# Fitting a minibinder to a dehydratase surface

A binder for this site on 3-hydroxyacyl-[acyl-carrier-protein] dehydratase from Hyphomicrobiales faced a mixed chemical problem. Oily side chains from helices and strands lay beside charged groups and exposed backbone. Covering nonpolar surface is generally favorable, but burying a polar group carries a cost unless the binder replaces its hydrogen bonds to water.

Target sequence: MRPEVFKMIDRVVAIDPSLQKIHCQGMVPEESSIFEGHFPGYPIMPGVLLIEAMAQTTGWLVLARNRFEKMPFLATVKEAKLRTFVLPGQNLDLYSEILHEGSGFVVAKTNATLEGKPICSAELTFRVLPWPEGKMKPVVMKVAEYVSFPLADFADA

Starting minibinder, 67 residues: GFSDLYDGELFKGLYPFFSRQIISYVVEQNESEEVYELARELEEAVYDEGDYKRAMELFQKILDFAQ

Here is the predicted structure of the unmutated complex.
Amino acid sequence: MRPEVFKMIDRVVAIDPSLQKIHCQGMVPEESSIFEGHFPGYPIMPGVLLIEAMAQTTGWLVLARNRFEKMPFLATVKEAKLRTFVLPGQNLDLYSEILHEGSGFVVAKTNATLEGKPICSAELTFRVLPWPEGKMKPVVMKVAEYVSFPLADFADA
Amino acid sequence: GFSDLYDGELFKGLYPFFSRQIISYVVEQNESEEVYELARELEEAVYDEGDYKRAMELFQKILDFAQ
Repeated sequence: MRPEVFKMIDRVVAIDPSLQKIHCQGMVPEESSIFEGHFPGYPIMPGVLLIEAMAQTTGWLVLARNRFEKMPFLATVKEAKLRTFVLPGQNLDLYSEILHEGSGFVVAKTNATLEGKPICSAELTFRVLPWPEGKMKPVVMKVAEYVSFPLADFADA
Repeated sequence: GFSDLYDGELFKGLYPFFSRQIISYVVEQNESEEVYELARELEEAVYDEGDYKRAMELFQKILDFAQ
């Protein structure tokens, strides 16, 4: 019996050379516990999970900018808007652009689209903090490989 | 470790960022009933209970399976 763990981001498609913008993709599963009770006969991806997908997308950009030296934490979500329902089997395009970075905080505007149509948007603020000791950073580095993060551009600088 | 530096409030900020990615990675690499059960319990702690302290403790147990 295989439990379904929805990972949200399947791949990092591109990070612009100025490290201001990122594009990720994520497949919404056909079947998943994320649809339980939401809603019977009408499975719709919960809006909180769309915010989480944009947060993961932004997190990769923050890691690129600080060369994996510090770990990002989502601090606030502002101006969240959901424009279109997201259904099982749809492939999300996720975008984030840095608006401001300073004093251990990063502010980004984010949005998601389905085949170019707006889905949702939000402004996210992250704190950056030291990595904990142990396996967290090594595991995140492995996840980066798994989602095709361009590690060669950010390792060994 | 992880619990020495962070509390449940900080884990609340971490969970949306990478927790699903890390959990999915560890689950896929291990294929053990224990890891699947921990992942399920963690989702319940976050989405059913809002108990980020318990979620953080479960997350550490999942990380212990990572290679």

Every structure and outcome here came from computation, with no affinity measured. A script chose the replacements in the binder, and each mutant was compared with the parent sequence, meaning the best design up to that point.

## 1. Tyr15Glu, Gln21Arg, Glu28Lys, Asp64Asn

This mutant was predicted to bind far worse, and no reliable complex emerged. In the binder's first helix, Gln21 had hydrogen-bonded to target Gln56 and the backbone of target Lys7 and Ile9, while binder Glu28 had bonded to target Tyr146. Longer, positive side chains may have disrupted that network, though no single replacement could be blamed.

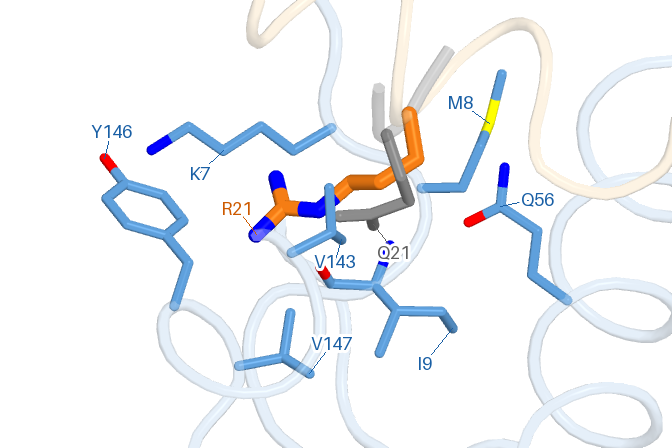
Gln21Arg, with the old side chain gray, the new one orange, and target residues including Lys7, Ile9 and Gln56 blue. Each close-up shows one of several predicted models, with close polar atoms joined by dashes; the text counts only contacts that most of the models share.

## 2. Phe17Trp, Tyr36Asp

The pair left predicted binding about the same, so the parent sequence stayed. In the first helix, Trp17 kept phenylalanine's contacts, including target Pro72 and Phe126, and added a hydrogen bond to the Pro72 backbone. In the second, Asp36 formed a salt bridge with target Arg2. Packing lost at binder positions 18, 21 and 22 may have offset these gains.

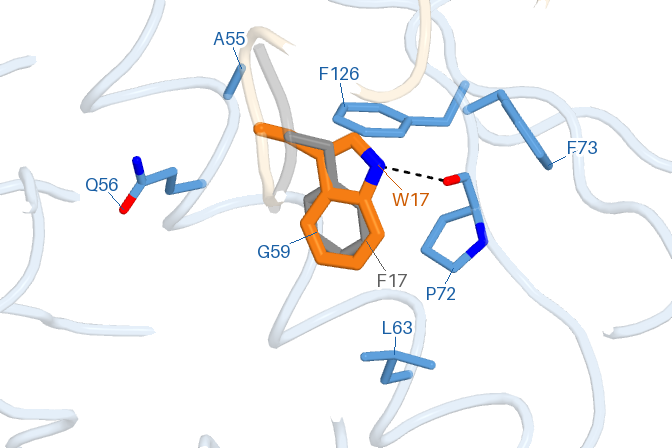
Phe17Trp beside target Ala55, Gln56, Pro72 and Phe126.

## 3. Tyr6Ile, Gly13Tyr, Tyr36Met, Asp64Trp

Far worse binding was predicted for this set, which could not be placed confidently on the target. Tyr6, in the binder's opening loop, had rested against target Phe73 and hydrogen-bonded to the Pro130 backbone. Binder Gly13 had paired backbones with target Leu74. Losing the tyrosine or crowding that close approach could each have hurt.

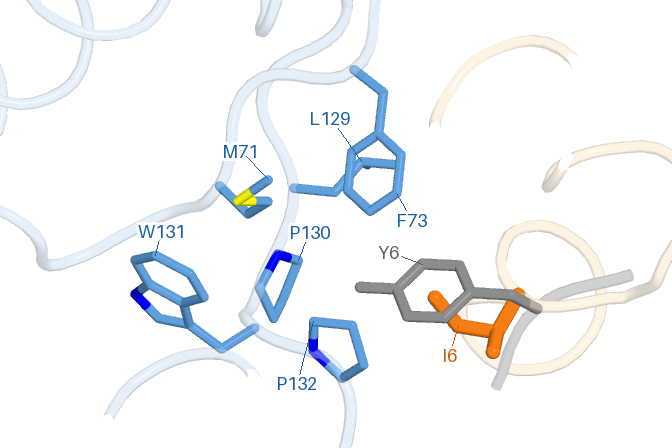
Tyr6Ile near target Phe73, Pro130 and Pro132.

## 4. Phe18Leu, Glu43Leu

This mutant was predicted to bind better and became the parent sequence. Leu18, in the first helix, still touched target Trp60 and Val140 but no longer reached target Leu63. Leu43, in the second, only grazed target Glu4 and Val5. A smaller residue at 18 may have let the helix settle differently, though the contacts did not clearly explain the gain.

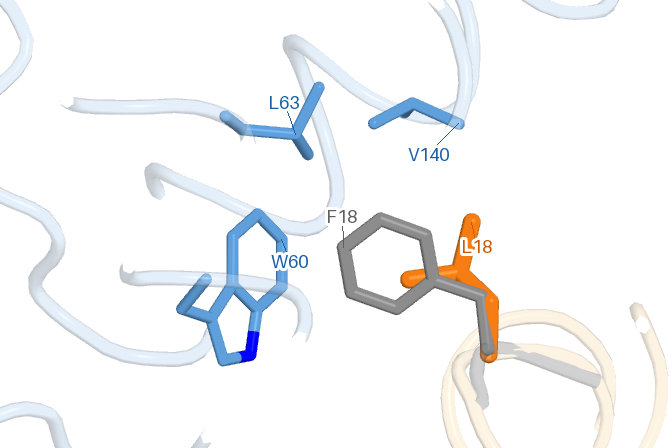
Phe18Leu with target Trp60, Leu63 and Val140.

## 5. Leu5Gln, Leu10Glu, Gly13Ala, Lys61Arg

Better binding was predicted, and all four replacements were carried forward. In the binder's loop, Gln5 lay against target Pro132 and hydrogen-bonded to the Glu133 backbone. Binder Ala13 added packing on target Phe73 while preserving the backbone bond to Leu74. These seemed the likeliest contributors, since binder Glu10 hardly met the target and Arg61 made no lasting contact.

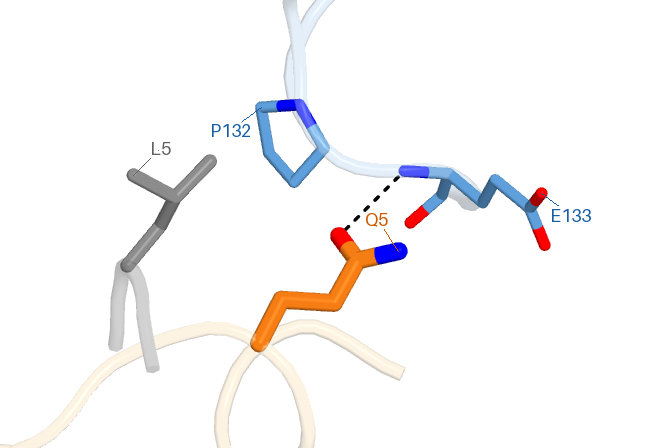
Leu5Gln by target Pro132 and Glu133, with the old binder overlaid on the new pose.

## 6. Ile22Tyr, Val27His, Ala39Tyr, Arg40Trp

With these replacements the binder was predicted to bind far worse, and its position became uncertain. Binder Ile22 had touched target Val139, while binder Val27, Ala39 and Arg40 had faced the target's N-terminus, with Arg40 hydrogen-bonding to the backbone of target Met1. Four new rings may have been too bulky.

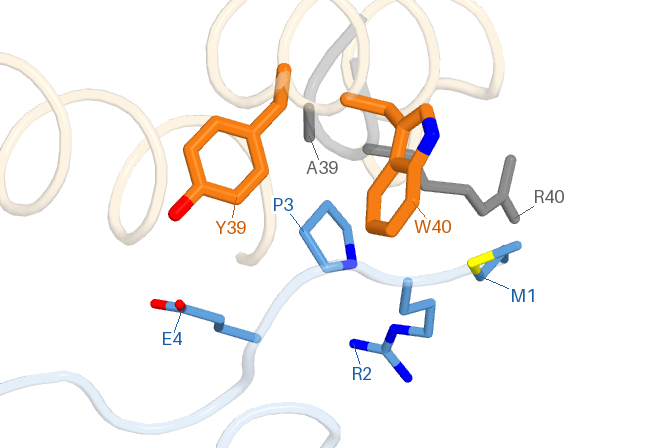
Arg40Trp and Ala39Tyr beside target Met1, Arg2, Pro3 and Glu4.

## 7. Tyr6Leu, Pro16Met, Phe17Gln, Tyr36Asn

The mutant was predicted to bind much worse. Binder Gln17 hydrogen-bonded to the backbone of target Pro72, but put a polar amide against nonpolar Ala55 and Phe126. The backbone bond from binder Ala13 to target Leu74 vanished, and binder Asn36 lost tyrosine's bond to target Arg2. The new bonding apparently could not cover these costs.

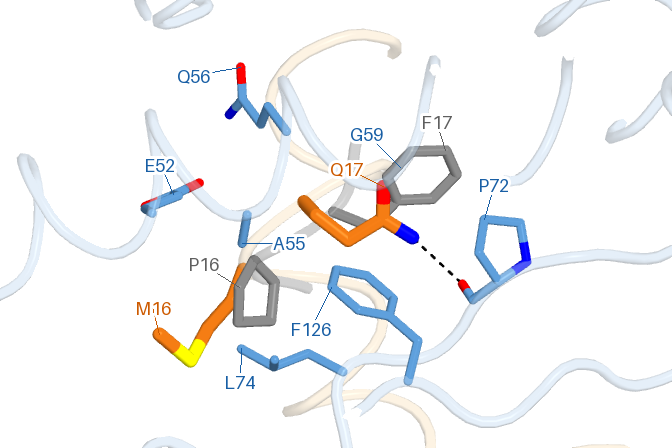
Phe17Gln and Pro16Met among target Glu52, Ala55, Pro72 and Phe126.

## 8. Phe2Leu, Phe17Val, Glu31Gly, Val46Phe

Predicted binding was far worse for this combination. Binder Val17 nestled among target Ala55, Pro72, Phe73, Leu74 and Phe126, a reasonable hydrophobic match. However, the binder's opening loop loosened: Leu2 lost phenylalanine's hold on target Pro132 and Met136, and binder Gln5 and Tyr6 also shed contacts. That loosening was a plausible cause.

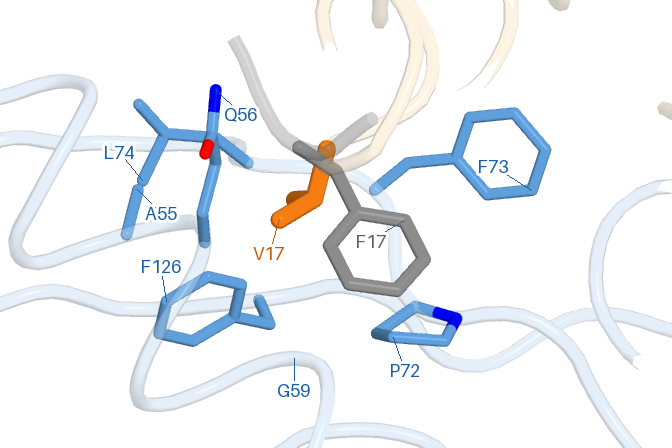
Phe17Val among target Ala55, Pro72, Leu74 and Phe126.

## 9. Glu10Lys, Ala13Leu, Gln21His, Val27Leu

This set was predicted to bind far worse. Binder His21 kept a hydrogen bond to target Gln56 but lost glutamine's bonds to the backbone of target Lys7 and Ile9. Binder Leu13 and Lys10 both packed against target Phe73. A rigid ring at 21 may have substituted poorly for a flexible amide, although its effect was not isolated.

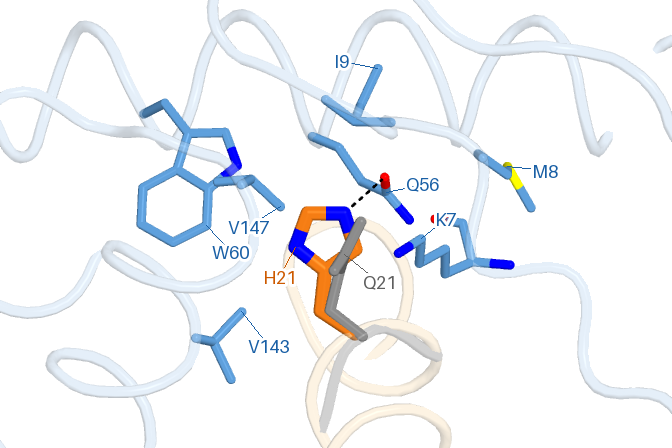
Gln21His with target Lys7, Ile9, Gln56 and Trp60.

## 10. Phe17Val, Ser24Ala, Gln60Asp, Asp64Glu

The resulting mutant was predicted to bind better and took over as the parent sequence. Binder Val17 traded target Gly59 and Leu63 for Ala55, Leu74 and Phe126, keeping Pro72. Binder Ala24 and Glu64 retained their predecessors' contacts, and Asp60 had no steady partner. Unlike in mutant 8, binder Phe2 was present, and it gained target Met71 and Phe73. Valine's value therefore seemed to depend on the accompanying replacements.

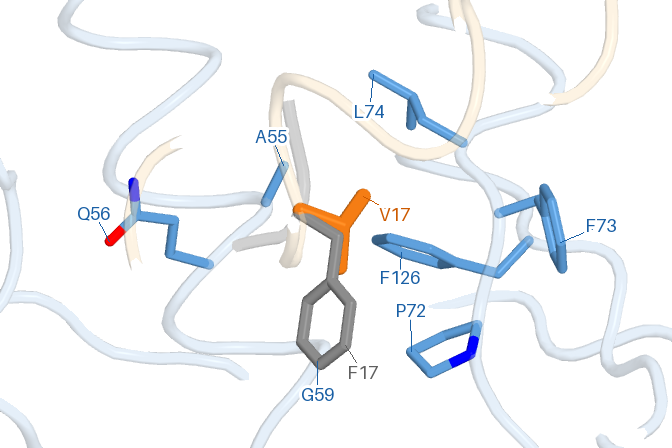
Phe17Val beside target Ala55, Gly59, Leu74 and Phe126.

## 11. Tyr6Phe, Leu18Ser

Together these made predicted binding far worse. Without a hydroxyl, binder Phe6 lost the hydrogen bond to the backbone of target Pro130. Small, polar Ser18 gave up leucine's packing on target Trp131 and only brushed Met136. Either loss could have mattered.

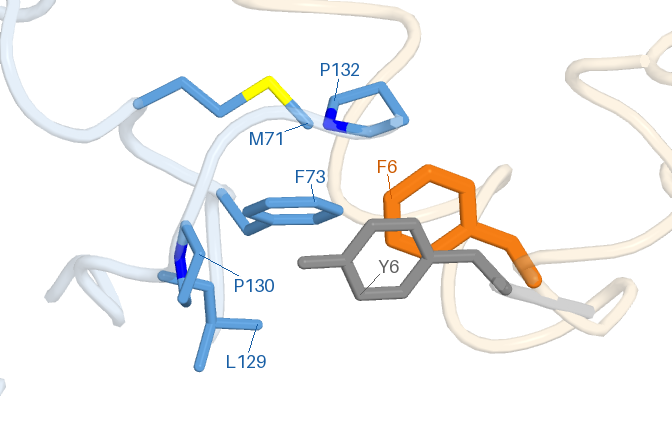
Tyr6Phe near target Phe73, Pro130 and Pro132.

## 12. Ala13Gly, Val17Ile

This mutant was predicted to bind far worse. Binder Ile17 touched the same target residues as valine, whereas Gly13 lost both the packing on target Phe73 and the backbone bond to Leu74. Glycine had made that bond in the starting design, so isoleucine's extra bulk may have helped displace a more flexible helix.

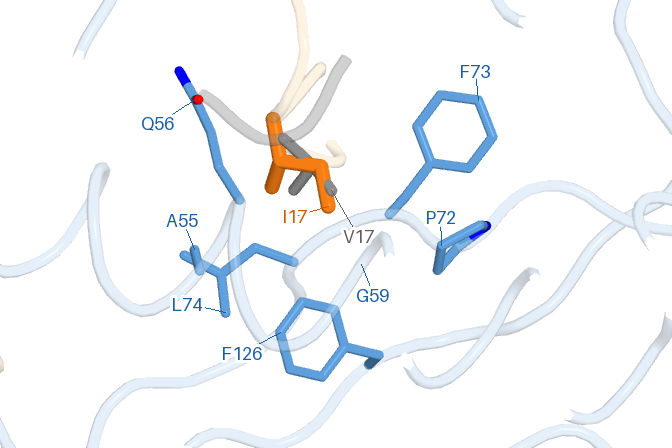
Val17Ile among target Ala55, Pro72, Leu74 and Phe126.

## 13. Ala13Val, Val17Gln, Gln21Asn, Arg40Tyr

Much worse binding was predicted, with no trustworthy pose to inspect. The replacements put an amide where binder Val17 had met hydrophobic surface, shortened the side chain bonded to target Trp60, and removed the arginine bonded to target Met1. Their separate effects remained unknown.

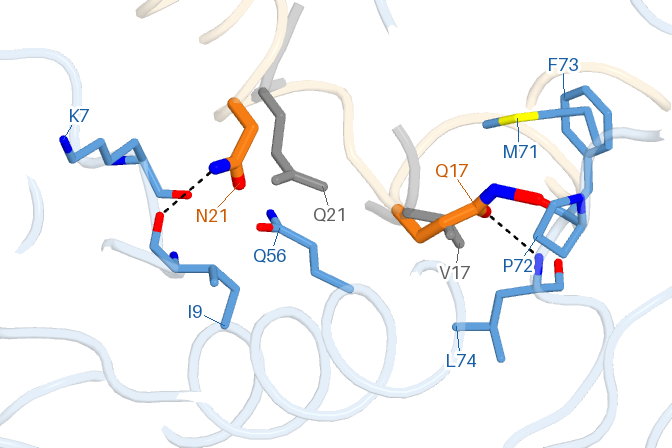
Val17Gln and Gln21Asn with target Lys7, Ile9, Gln56 and Pro72.

## 14. Leu14Trp, Leu18Val, Tyr36Ile, Ala39Asn

This combination was predicted to bind worse. Despite its size, binder Trp14 simply kept leucine's partners, target Met71, Phe73 and Met136. Binder Val18 touched target Trp60 instead of Trp131. The clearest loss was at binder Ile36, which gave up tyrosine's packing along the target's N-terminus and its hydrogen bond to Arg2, perhaps weakening that edge.

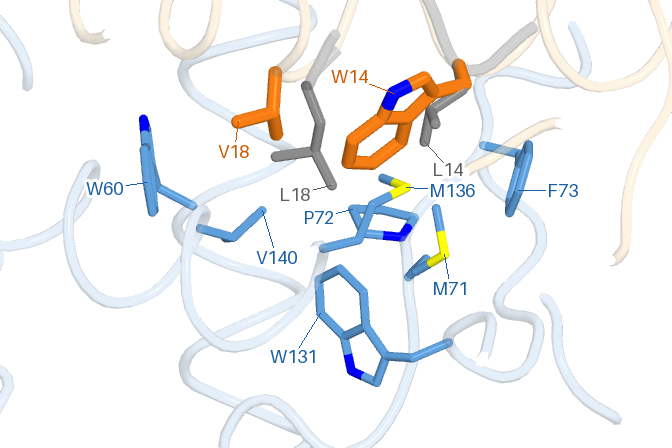
Leu14Trp and Leu18Val near target Trp60, Phe73, Trp131 and Met136.

## 15. Gly1Ser, Ala13Gly, Val17Thr, Val26Ile

The mutant was predicted to bind far worse, and its pose shifted. Binder Thr17, shaped like valine but polar, hydrogen-bonded to the backbone of target Pro72 and Leu74. Meanwhile, binder Gly13 lost its backbone bond, and Phe2 left target Met71, Phe73 and Pro132. The new bonds may have come at the expense of the wider fit.

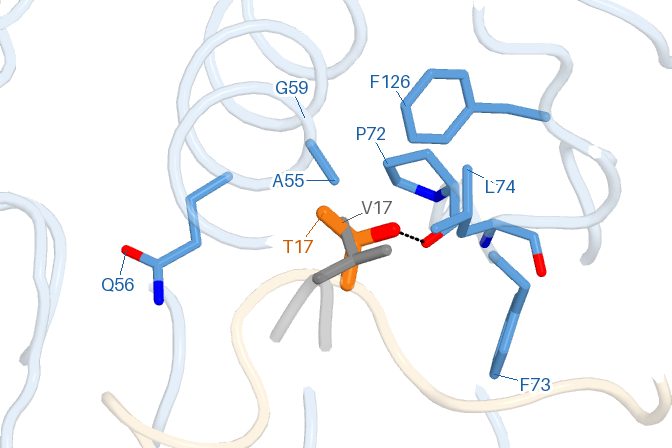
Val17Thr beside target Pro72, Phe73 and Leu74.

## 16. Phe2Leu, Tyr6Gln, Val17Leu, Ala24Leu

These replacements gave far worse predicted binding. Stripped of their rings, binder positions 2 and 6 made no lasting contact. Binder Leu17 no longer reached target Leu74 or Phe126, and binder Ala13 lost its backbone bond. As in mutant 8, the loop's release was a likely contributor.

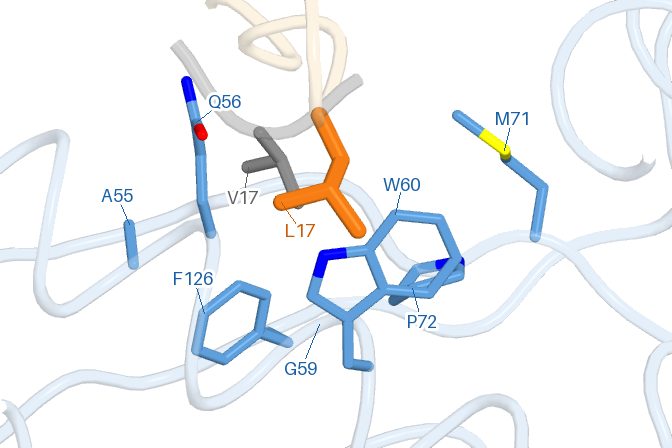
Val17Leu with target Ala55, Gln56, Pro72 and Phe126.

## 17. Val17Ile, Gln21His, Tyr25Val, Gln67Pro

This set was predicted to bind far worse. Binder Ile17 kept valine's partners, and His21 exchanged a hydrogen bond with target Trp60 for one with the Ile9 backbone. Farther along the binder's helix, Val25 no longer reached target Lys142, and binder Glu28 lost its bond to target Tyr146. These mixed changes singled out no cause.

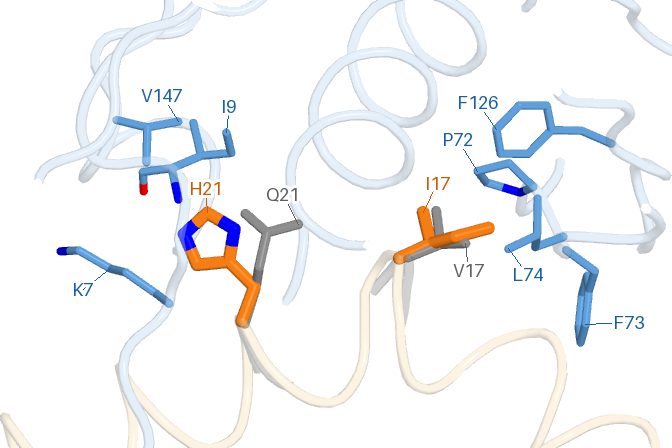
Val17Ile and Gln21His among target Lys7, Ile9, Pro72 and Phe126.

## 18. Gln21Tyr, Glu64Asp

Worse binding was predicted for this pair. Binder Tyr21 spread onto target Lys7, Ile9 and Val143 and bonded to the Ile9 backbone, but lost the hydrogen bond to Trp60. In the binder's third helix, Asp64 kept its backbone bond to target Lys135. Tyrosine thus seemed the likelier cause, despite its broader contact.

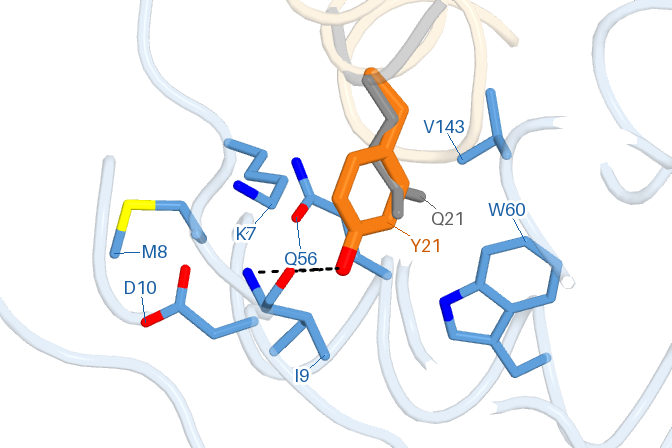
Gln21Tyr beside target Lys7, Ile9, Trp60 and Val143.

## The best design and what the predictions favor

Mutant 10 was the best overall, with a confidently modelled interface, and was predicted to bind far better than the start. It carried Leu5Gln, Leu10Glu, Gly13Ala, Phe17Val, Phe18Leu, Ser24Ala, Glu43Leu, Gln60Asp, Lys61Arg and Asp64Glu.

Final sequence: GFSDQYDGEEFKALYPVLSRQIIAYVVEQNESEEVYELARELLEAVYDEGDYKRAMELFDRILEFAQ

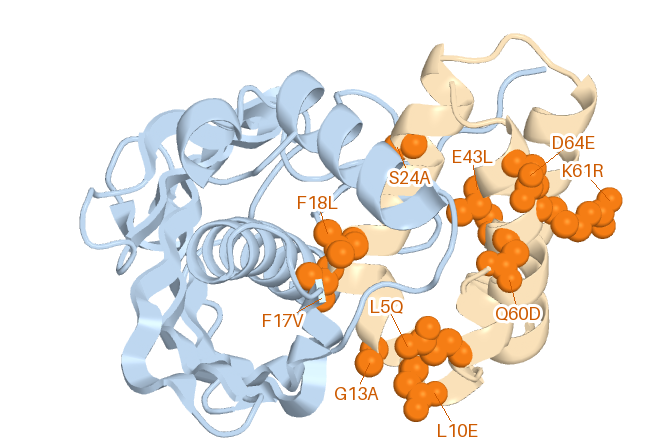
The final complex, with the target pale blue, the binder pale orange and side chains that differ from the start as orange spheres.

Because replacements always came in groups, preferences at single positions are inferences. The binder's first helix carried the center of the interface. There, the predictions favor a small alanine at 13, with its backbone bonded to target Leu74, and a compact, nonpolar valine at 17 against target Ala55, Pro72 and Phe126. Aromatic rings at 17 were also tolerated in earlier backgrounds. Hydrophobic residues at binder positions 14, 18 and 22 covered the patch around target Trp131 and Met136, and glutamine was favored at 21, beside target Gln56 and Trp60.

On the flanks, the predictions favor keeping binder Phe2 and Tyr6 against target Met71 and Phe73, and binder Tyr36 and Arg40 hydrogen-bonded to the target's N-terminus. They argue against removing the loop's rings, placing polar residues at 17 or 18, enlarging Ala13 or replacing Gln21, even when the newcomer gains a contact of its own.